Substitutions in a nanobody against an AraC/XylS-type helix-turn-helix protein

The target is an HTH araC/xylS-type domain-containing protein from Opitutaceae bacterium TSB47.

Target sequence: MDAFDHVAALGHCLAARVLLVLAERHKPRTAAKRQLGDATLHRVTDYIEAHLGEKITLAMLAREARLSPNHFSVLFKATLGVTPEQYVLRARLLRAKALIETGSYTVNQVAYMTGFSDHSHLTVQFKRQFGVPPRAYLPRIRTT

Starting nanobody, numbered sequentially along the chain: EVQLVESGGGLVQAGGSLRLSCVASGIKFSELFLAWYRQPPGNERDWVATIDGIGTRYADSVKGRFTVSRDNAKNTLYLQMNSLEPEDTATYYCWDIFKRIWGQGTLVTVSS

The predicted pose of the binder on its target:
């Protein structure tokens, strides 16, 4: 057991089951949420992953979370340590890297597939994140 | 296999300092999007600090006291914690946002 997956660990230990019950009894009745719940977080991040090649707005993400845009932004940052916009950019860069590594697409095709405006936009952001241009991740036996 | 291992926790008096480490293996450090979190006893995990290519960000409760840094040659993320207070008592974790991988955590106890 990885010991720090609290949900999985609580299912196998009597002491953990008692602690869970006590924690539930001591939850504040009116406390404002300080983070997105796990289900809401997964719903939002799954939405982002499904729409990387398309326009993603703060309003769309806040709707997935069933929160106002401002409240969503605060909770998202409190949960993940980055803004929703920064998360989307990084998810796009990871998808772009994976597509480039297949050798099946040009860098320009990858830019459009992953929601970047053009090749140059992808290249600038890619270098900033990974320290090298997209071409450095092409399979060695391919030229484009 | 990607693994994250935290270390450097321990017992320290209020006002003291401690330096935590998170060592990543099985992947290039540039491909991880790491953050420090902490879980106080009986409470939920709270975000503490993030470092990436754009810069660093801190929770309001630790600004000015904690500093996150990294050593790419050692694949290691650090959290320098100064001016520690009893409210900083927690298990500290590093976590990757996209791989959703937690380390085992390292316990920090700050006594009065």
């Amino acid at each position: 057991m990885d010991a720090f997956d609290h949900v999985a660990a609580l299912g196998h230990c009597l002491a953990a089951r008692v602690l869970l019950v006590l924690a539930e009894r001591h939850k504040p009745r009116t406390a404002a949420k300080r983070q997105l719940g796990d289900a809401t977080l997964h719903r939002v991040t799954d939405y982002i992953e499904a729409h990387l090649g398309e326009k993603i707005t703060l309003a769309m993400l806040a709707r997935e979370a069933r929160l106002s845009p401002n409240h969503f932004s605060v909770l998202f940052k409190a949960t993940l340590g980055v803004t929703p916009e920064q998360y989307v950019l990084r998810a796009r860069l990871l998808r772009a890297k994976a597509l480039i590594e297949t050798g099946s697409y040009t860098v320009n095709q990858v830019a459009y597939m992953t929601g970047f405006s053009d090749h140059s936009h992808l290249t600038v952001q890619f270098k900033r994140q990974f320290g090298v241009p997209p071409r450095a991740y092409l399979p060695r036996i391919r030229t484009t | 296999e990607v693994q994250l291992v935290e270390s450097g926790g321990g017992l320290v008096q209020a006002g003291g300092s401690l330096r935590l480490s998170c060592v990543a293996s099985g992947i290039k450090f540039s491909e991880l999007f790491l953050a420090w979190y902490r879980q106080p006893p009986g409470n939920e995990r709270d975000w503490v600090a993030t470092i990436d290519g754009i810069g660093t960000r801190y929770a309001d409760s630790v600004k000015g006291r904690f500093t996150v840094s990294r050593d790419n040659a050692k694949n290691t993320l650090y959290l320098q914690m100064n001016s520690l207070e009893p409210e900083d008592t927690a298990t500290y974790y590093c976590w990757d946002i996209f791989k959703r991988i937690w380390g085992q955590g390292t316990l920090v106890t700050v006594s009065s």

All structures and binding effects here are computed rather than measured, so however plausible, they remain predictions.

The first variant is p.Glu31Asp + p.Arg57Asn. In CDR1, Glu31 forms a salt bridge with target Lys97; in CDR2, Arg57 hydrogen-bonds to the backbone of target Gly81 but lies near the positive target Arg90. The pair is predicted to improve binding and becomes the working design. The binder shifts, Asp31 keeps the salt bridge, and Asn57 only grazes Gly81. Relief of charge repulsion may contribute, as may a new salt bridge from binder Lys28 to target Glu101.

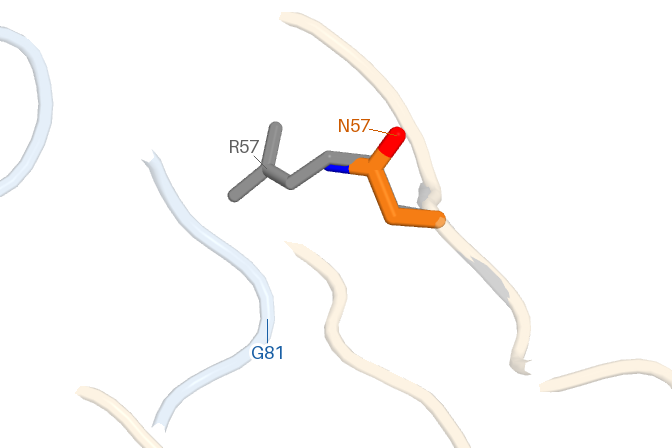
Position 57 in p.Arg57Asn beside target Gly81, with the old binder overlaid on the new pose (old side chain gray, new orange, target blue). Each close-up shows one of several predicted models, with close polar atoms joined by dashes; the text goes by what most predictions agree on, which may be fewer bonds.

Next comes p.Asn57Tyr + p.Phe98Ile. Asn57 has little contact, whereas Phe98 in CDR3 packs against target Tyr87, Arg90, Ala91 and Leu94. The predicted effect is neutral, and the working design stays. In a shifted pose, Ile98 retains Tyr87 and Leu94, while Tyr57 reaches target Val82 and hydrogen-bonds to Arg90. Gains and losses may cancel.

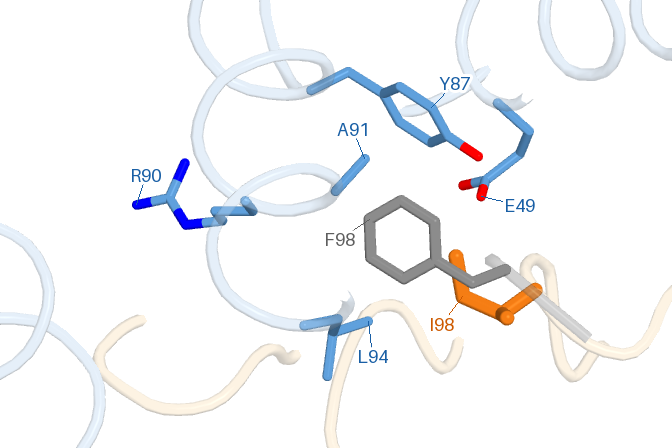
The site of p.Phe98Ile, with target Tyr87, Arg90, Ala91 and Leu94.

In p.Phe33Gly + p.Phe98Leu, that same CDR3 ring is replaced along with Phe33 of CDR1, which rests on target Val82 and Arg90. This is predicted to be strongly deleterious. No reliable pose emerges, so contacts cannot explain it, though glycine removes a whole hydrophobic side chain and loosens the backbone.

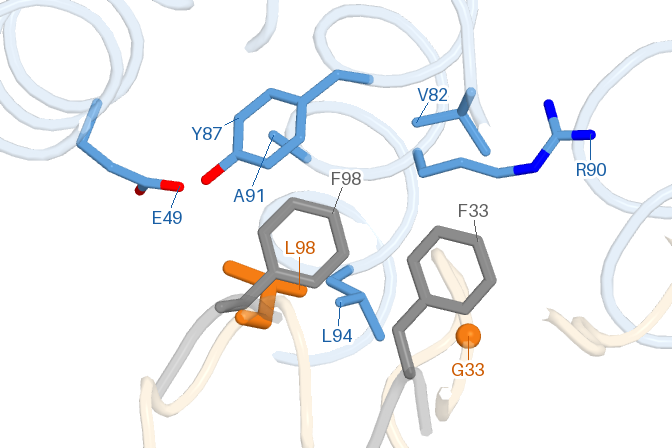
Both p.Phe33Gly and p.Phe98Leu overlaid on the earlier pose, near target Val82, Tyr87, Arg90 and Leu94.

The variant p.Phe33Gln + p.Ile54Glu alters Phe33 again, together with a CDR2 residue lying against target Arg90 and Arg128. It is predicted to impair binding severely. The binder moves, Gln33 scarcely reaches Val82 and Arg90, and Glu54 only brushes Arg128. The polar replacements apparently give up packing without securing a salt bridge.

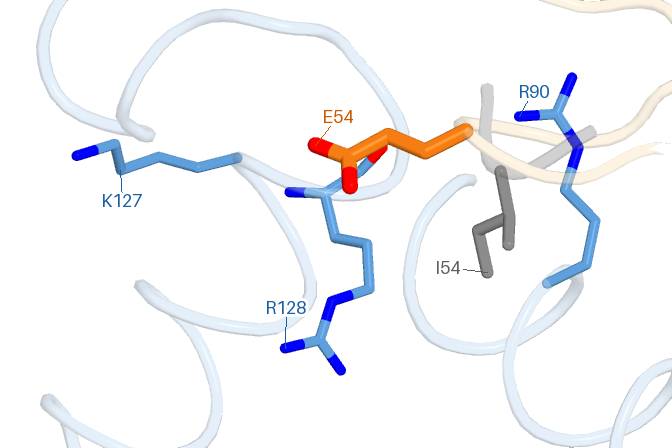
The site of p.Ile54Glu, with target Arg90, Lys127 and Arg128.

Now consider p.Ser30Tyr + p.Thr50His + p.Asn57Asp + p.Arg100Leu. Ser30 in CDR1 lightly touches the target around Phe130, and the CDR2 residues Thr50 and Asn57 do so around Gly81. Arg100 in CDR3 packs on target His42, hydrogen-bonds to Thr45 and pairs with Asp46. The set is predicted to be deleterious. In the altered pose, Tyr30 meets target Phe130, His50 bonds to the Gly81 backbone and Asp57 pairs with target Lys77. Leu100, however, cannot make arginine's polar contacts, a loss that may outweigh those gains.

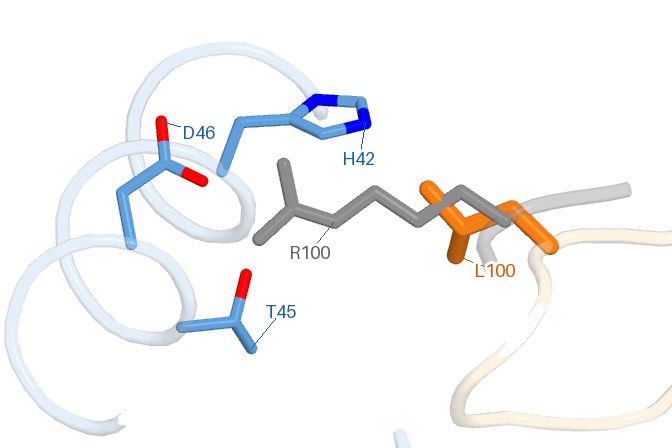
The site of p.Arg100Leu, with target His42, Thr45 and Asp46.

With p.Asp52Phe + p.Arg100His, the residues replaced are Asp52 of CDR2, salt-bridged to target Arg90, and Arg100, salt-bridged to target Asp46. The combination is predicted to be beneficial and is carried forward. Phe52 packs on target Val82 and Gln86, while His100 lies against target Leu41 and His42 and preserves the Thr45 hydrogen bond. Exposed salt bridges compete with water, so ring packing could well be worth more here.

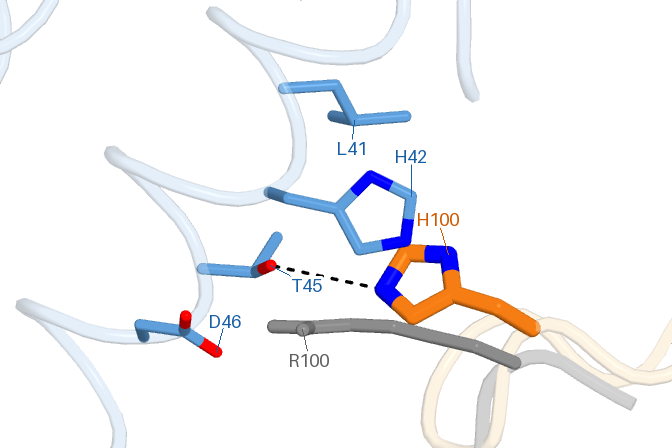
The site of p.Arg100His, with target Leu41, His42, Thr45 and Asp46.

The next variant is p.Phe33Met + p.Phe98Asp. Phe33 now covers target Val82, Tyr87 and Arg90, and Phe98 spans target Tyr87 to Leu94. Binding is predicted to be greatly impaired. Met33 settles on target Leu80 and Val82, and Asp98 pairs with Arg90, but the binder shifts and its CDR1 backbone loses hydrogen bonds to that arginine. A short carboxylate probably suits this largely hydrophobic patch poorly.

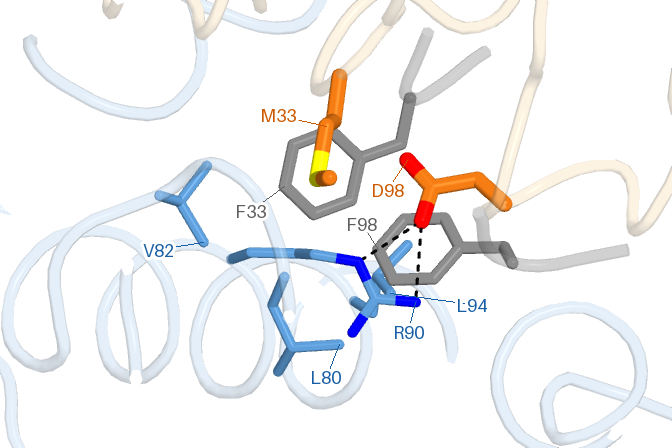
Both p.Phe33Met and p.Phe98Asp near target Leu80, Val82, Arg90 and Leu94, with the old binder overlaid on the new pose.

In p.Leu32Ala + p.Phe52His, Leu32 of CDR1 starts with a backbone hydrogen bond to target Arg90, and Phe52 with packing on target Val82 and Gln86. The change is predicted to be neutral and is not kept. Ala32 retains the bond, which needs no particular side chain, and His52 still rests on Val82, perhaps standing in for the larger ring.

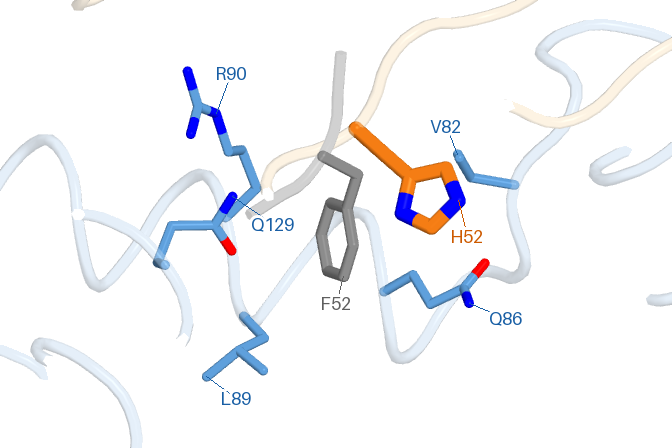
The site of p.Phe52His, with target Val82, Gln86 and Arg90.

Two loops change in p.Ile54Asp + p.Gly55Glu + p.Ile97Leu + p.Phe98Leu. Ile54 and Gly55 in CDR2 have little or no contact. In CDR3, Ile97 packs on target Leu80 and Tyr87, and Phe98 occupies its patch around target Ala91. This variant is predicted to improve binding, and all four substitutions enter the working design. Leu97 keeps Leu80 and adds a backbone hydrogen bond to Tyr87, while Leu98 fits against Tyr87, Ala91 and Leu94. The new acidic residues hardly meet the target, so a better CDR3 fit is a plausible but unisolated cause.

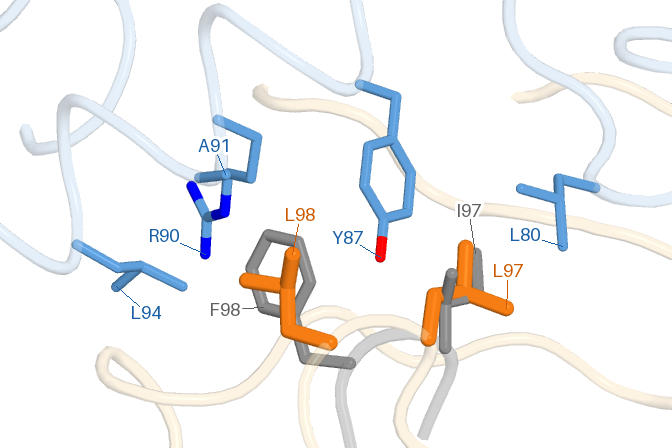
Both p.Ile97Leu and p.Phe98Leu, with target Leu80, Tyr87, Ala91 and Leu94.

Next is p.Ser30Arg + p.Thr50Ala. The Ser30 backbone bonds to target Arg90, while Thr50 hydrogen-bonds to the backbone of target Leu80 and packs on Gly81. The prediction is strongly deleterious. Arg30 reaches target Phe130, but Ala50, lacking a hydroxyl, only skims the Leu80 to Val82 stretch. Losing that polar anchor may be costly, as may placing arginine near target Lys97.

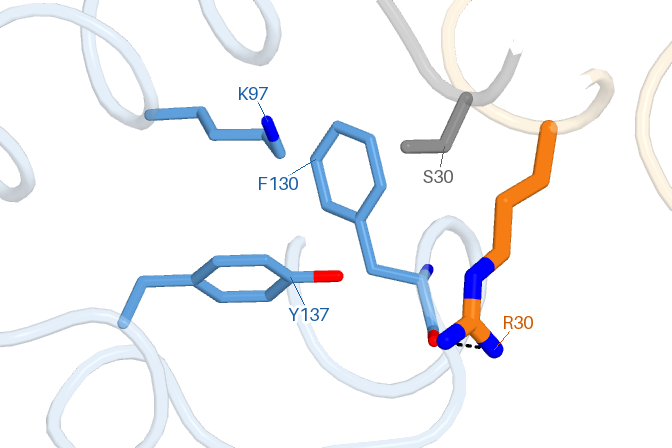
The site of p.Ser30Arg, with target Lys97, Phe130 and Tyr137.

The variant p.Phe52His + p.Asn57Thr + p.Trp95Ile + p.Leu97Trp follows. Phe52 now contacts target Val82, Gln86, Arg90 and Gln129, and Asn57 bonds to the target Gly81 backbone. Trp95 in CDR3 packs on target Leu41 and Leu80, with Leu97 also on Leu80. Together these are predicted to impair binding. His52 engages only Arg90, Thr57 keeps the Gly81 bond, and Ile95 loses steady contact. Trp97 reaches target Leu41, His42 and Leu80 but forfeits the Tyr87 bond, so relocating the tryptophan seems not to compensate.

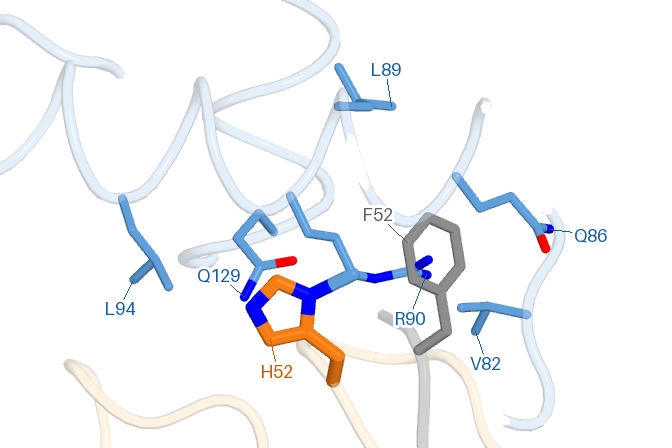
The site of p.Phe52His, with target Val82, Gln86, Arg90 and Gln129.

A lone substitution, p.Thr56Ile, changes a CDR2 residue with no persistent target contact. It is predicted to be beneficial and joins the working design. Ile56 makes no persistent contact either, so the interface offers no explanation.

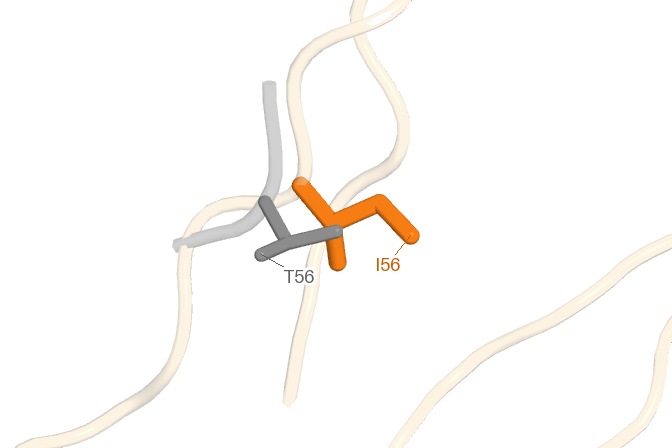
The site of p.Thr56Ile, with no target residue near enough to draw.

In p.Phe33Glu + p.Thr50Asn, the old residues are Phe33, on target Val82, Tyr87 and Arg90, and Thr50, along target Leu80 to Val82. The pair is predicted to impair binding greatly. Glu33 forms a salt bridge with Arg90 and a hydrogen bond to target Gln129, and Asn50 bonds to the Leu80 and Gly81 backbone. Yet neither packs on Val82, and binder Phe52 loses contacts too. Added polar bonds apparently cannot replace the hydrophobic fit.

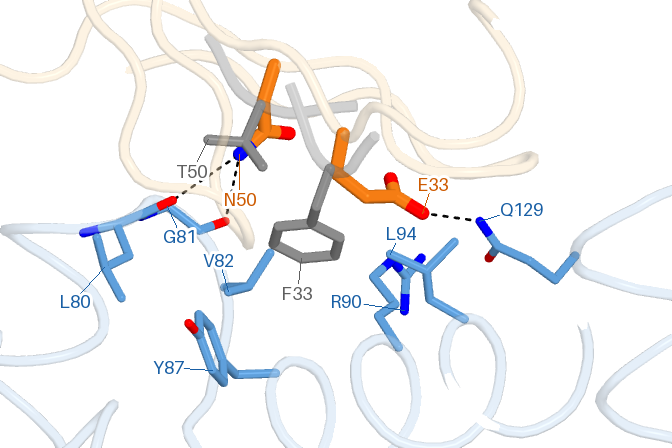
Both p.Phe33Glu and p.Thr50Asn, with target Leu80, Gly81, Val82, Tyr87 and Arg90.

With p.Leu98Arg, the residue replaced sits against target Tyr87, Ala91 and Leu94. The predicted effect is neutral, so leucine stays. Arg98 still packs on Ala91 and Leu94, presumably through its aliphatic stem. Its salt bridge to target Glu49 may be offset by repulsion from target Arg95 and lost Tyr87 packing.

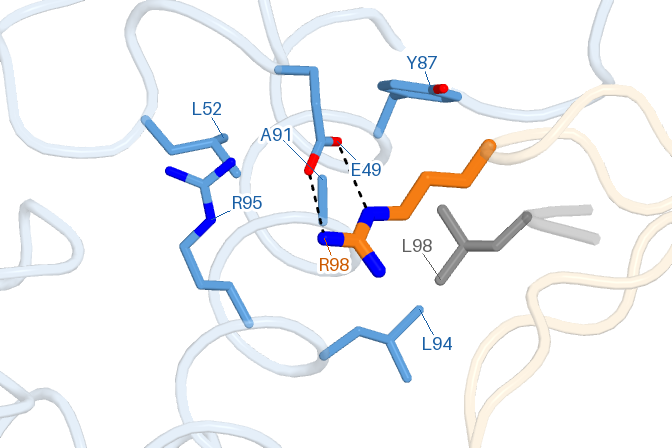
The site of p.Leu98Arg, with target Glu49, Tyr87, Ala91, Leu94 and Arg95.

The variant p.Phe52Met + p.Asn57Lys replaces the ring spanning target Val82, Gln86, Arg90 and Gln129, and the amide bonded to target Gly81. It is predicted to be deleterious. Met52 keeps only Gln86 and Arg90, and Lys57 loses the hydrogen bond. Both flexible side chains probably fit less snugly.

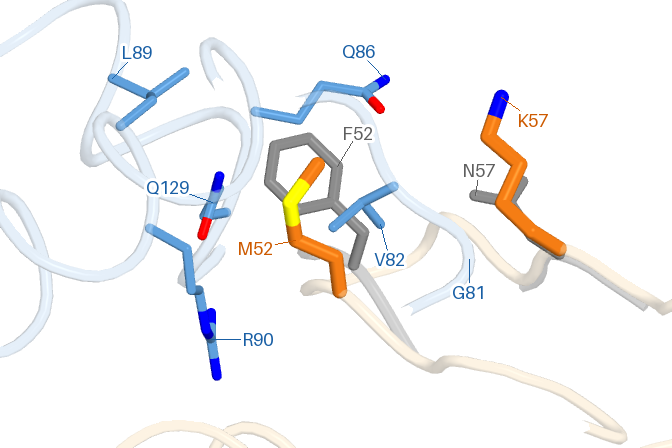
Both p.Phe52Met and p.Asn57Lys, with target Gly81, Val82, Gln86 and Arg90.

Next comes p.Ser30Val + p.Phe33Leu + p.Phe52Tyr + p.Gly53Arg. Ser30 and the CDR2 residue Gly53 touch the target only lightly, while both phenylalanines pack on target Val82 and Arg90. Binding is predicted to be impaired. Val30 gains backbone bonds, Tyr52 bonds to the target Gln86 backbone, and Arg53 bonds to target Gln125 and Gln129. Against this, Leu33 makes only glancing contact and Arg53 approaches target Arg128, either of which could explain the decline.

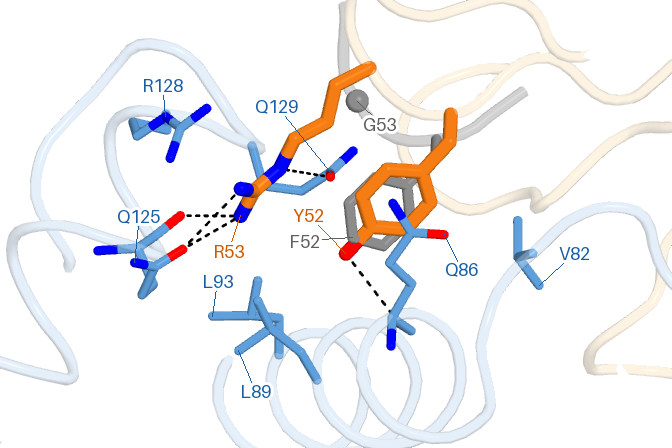
Both p.Phe52Tyr and p.Gly53Arg, with target Val82, Gln86, Gln125, Arg128 and Gln129.

In p.Asp31Asn + p.Leu97Ile, Asp31 begins paired with target Lys97, though near target Glu101, and Leu97 packs on target Leu80 with its backbone bonded to Tyr87. The result is predicted to be highly deleterious. Asn31 loses the salt bridge, and Ile97 packs on Leu80 and Tyr87 without the hydrogen bond. The binder shifts, also breaking the bond from its Leu32 backbone to target Arg90. Either substitution could be responsible.

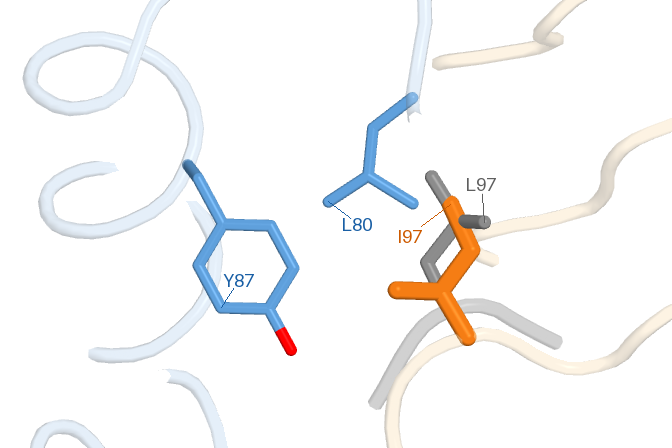
The site of p.Leu97Ile, with target Leu80 and Tyr87.

The variant p.Ser30Gly + p.Leu97Ile combines the same replacement of Leu97 with that of Ser30, which grazes target Arg90, Leu94, Lys97 and Phe130. It too is predicted to impair binding severely. Gly30 makes little contact, the pose moves, and the same backbone bonds to target Tyr87 and Arg90 disappear. The repetition suggests that beta-branched isoleucine fits poorly in this background, although earlier designs carried it and it is never tested alone.

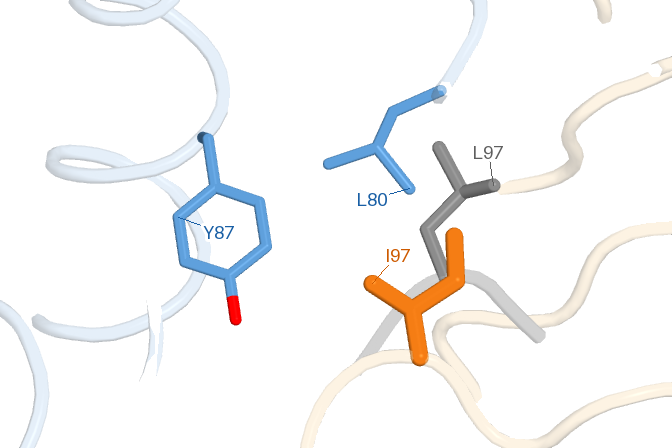
Position 97 in p.Leu97Ile, beside target Leu80 and Tyr87.

The best design overall carries p.Glu31Asp + p.Asp52Phe + p.Ile54Asp + p.Gly55Glu + p.Thr56Ile + p.Arg57Asn + p.Ile97Leu + p.Phe98Leu + p.Arg100His. It is predicted to bind far better than the starting nanobody, with a confidently modelled interface.

Its sequence is: EVQLVESGGGLVQAGGSLRLSCVASGIKFSDLFLAWYRQPPGNERDWVATIFGDEINYADSVKGRFTVSRDNAKNTLYLQMNSLEPEDTATYYCWDLLKHIWGQGTLVTVSS

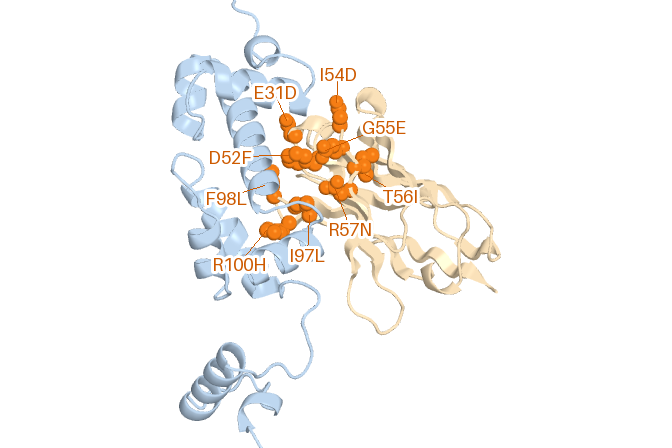
The whole final complex, with the target pale blue, the binder pale orange and side chains that differ from the start as orange spheres.

The predictions favor hydrophobic packing across target Leu80, Val82, Tyr87, Ala91 and Leu94, and against the side of Arg90. On the binder, this means phenylalanine at 33 and 52, leucine at 97, and a side chain with a substantial nonpolar portion, such as leucine, at 98. Binder Trp95 adds packing on target Leu41.

Around this core, they favor binder Thr50 and Asn57 bonding to the target backbone at Leu80 and Gly81, binder Asp31 facing target Lys97, and binder His100 bonding to target Thr45. Backbone bonds from binder positions 32 and 97 to target Arg90 and Tyr87 appear worth preserving, and isoleucine is favored at 56 for reasons the contacts do not reveal.

The predictions argue against replacing Phe33, putting aspartate at 98, restoring isoleucine at 97, or trading packing for a salt bridge to target Arg90. Because most substitutions are tested in groups, these preferences are largely inferences from recurring patterns.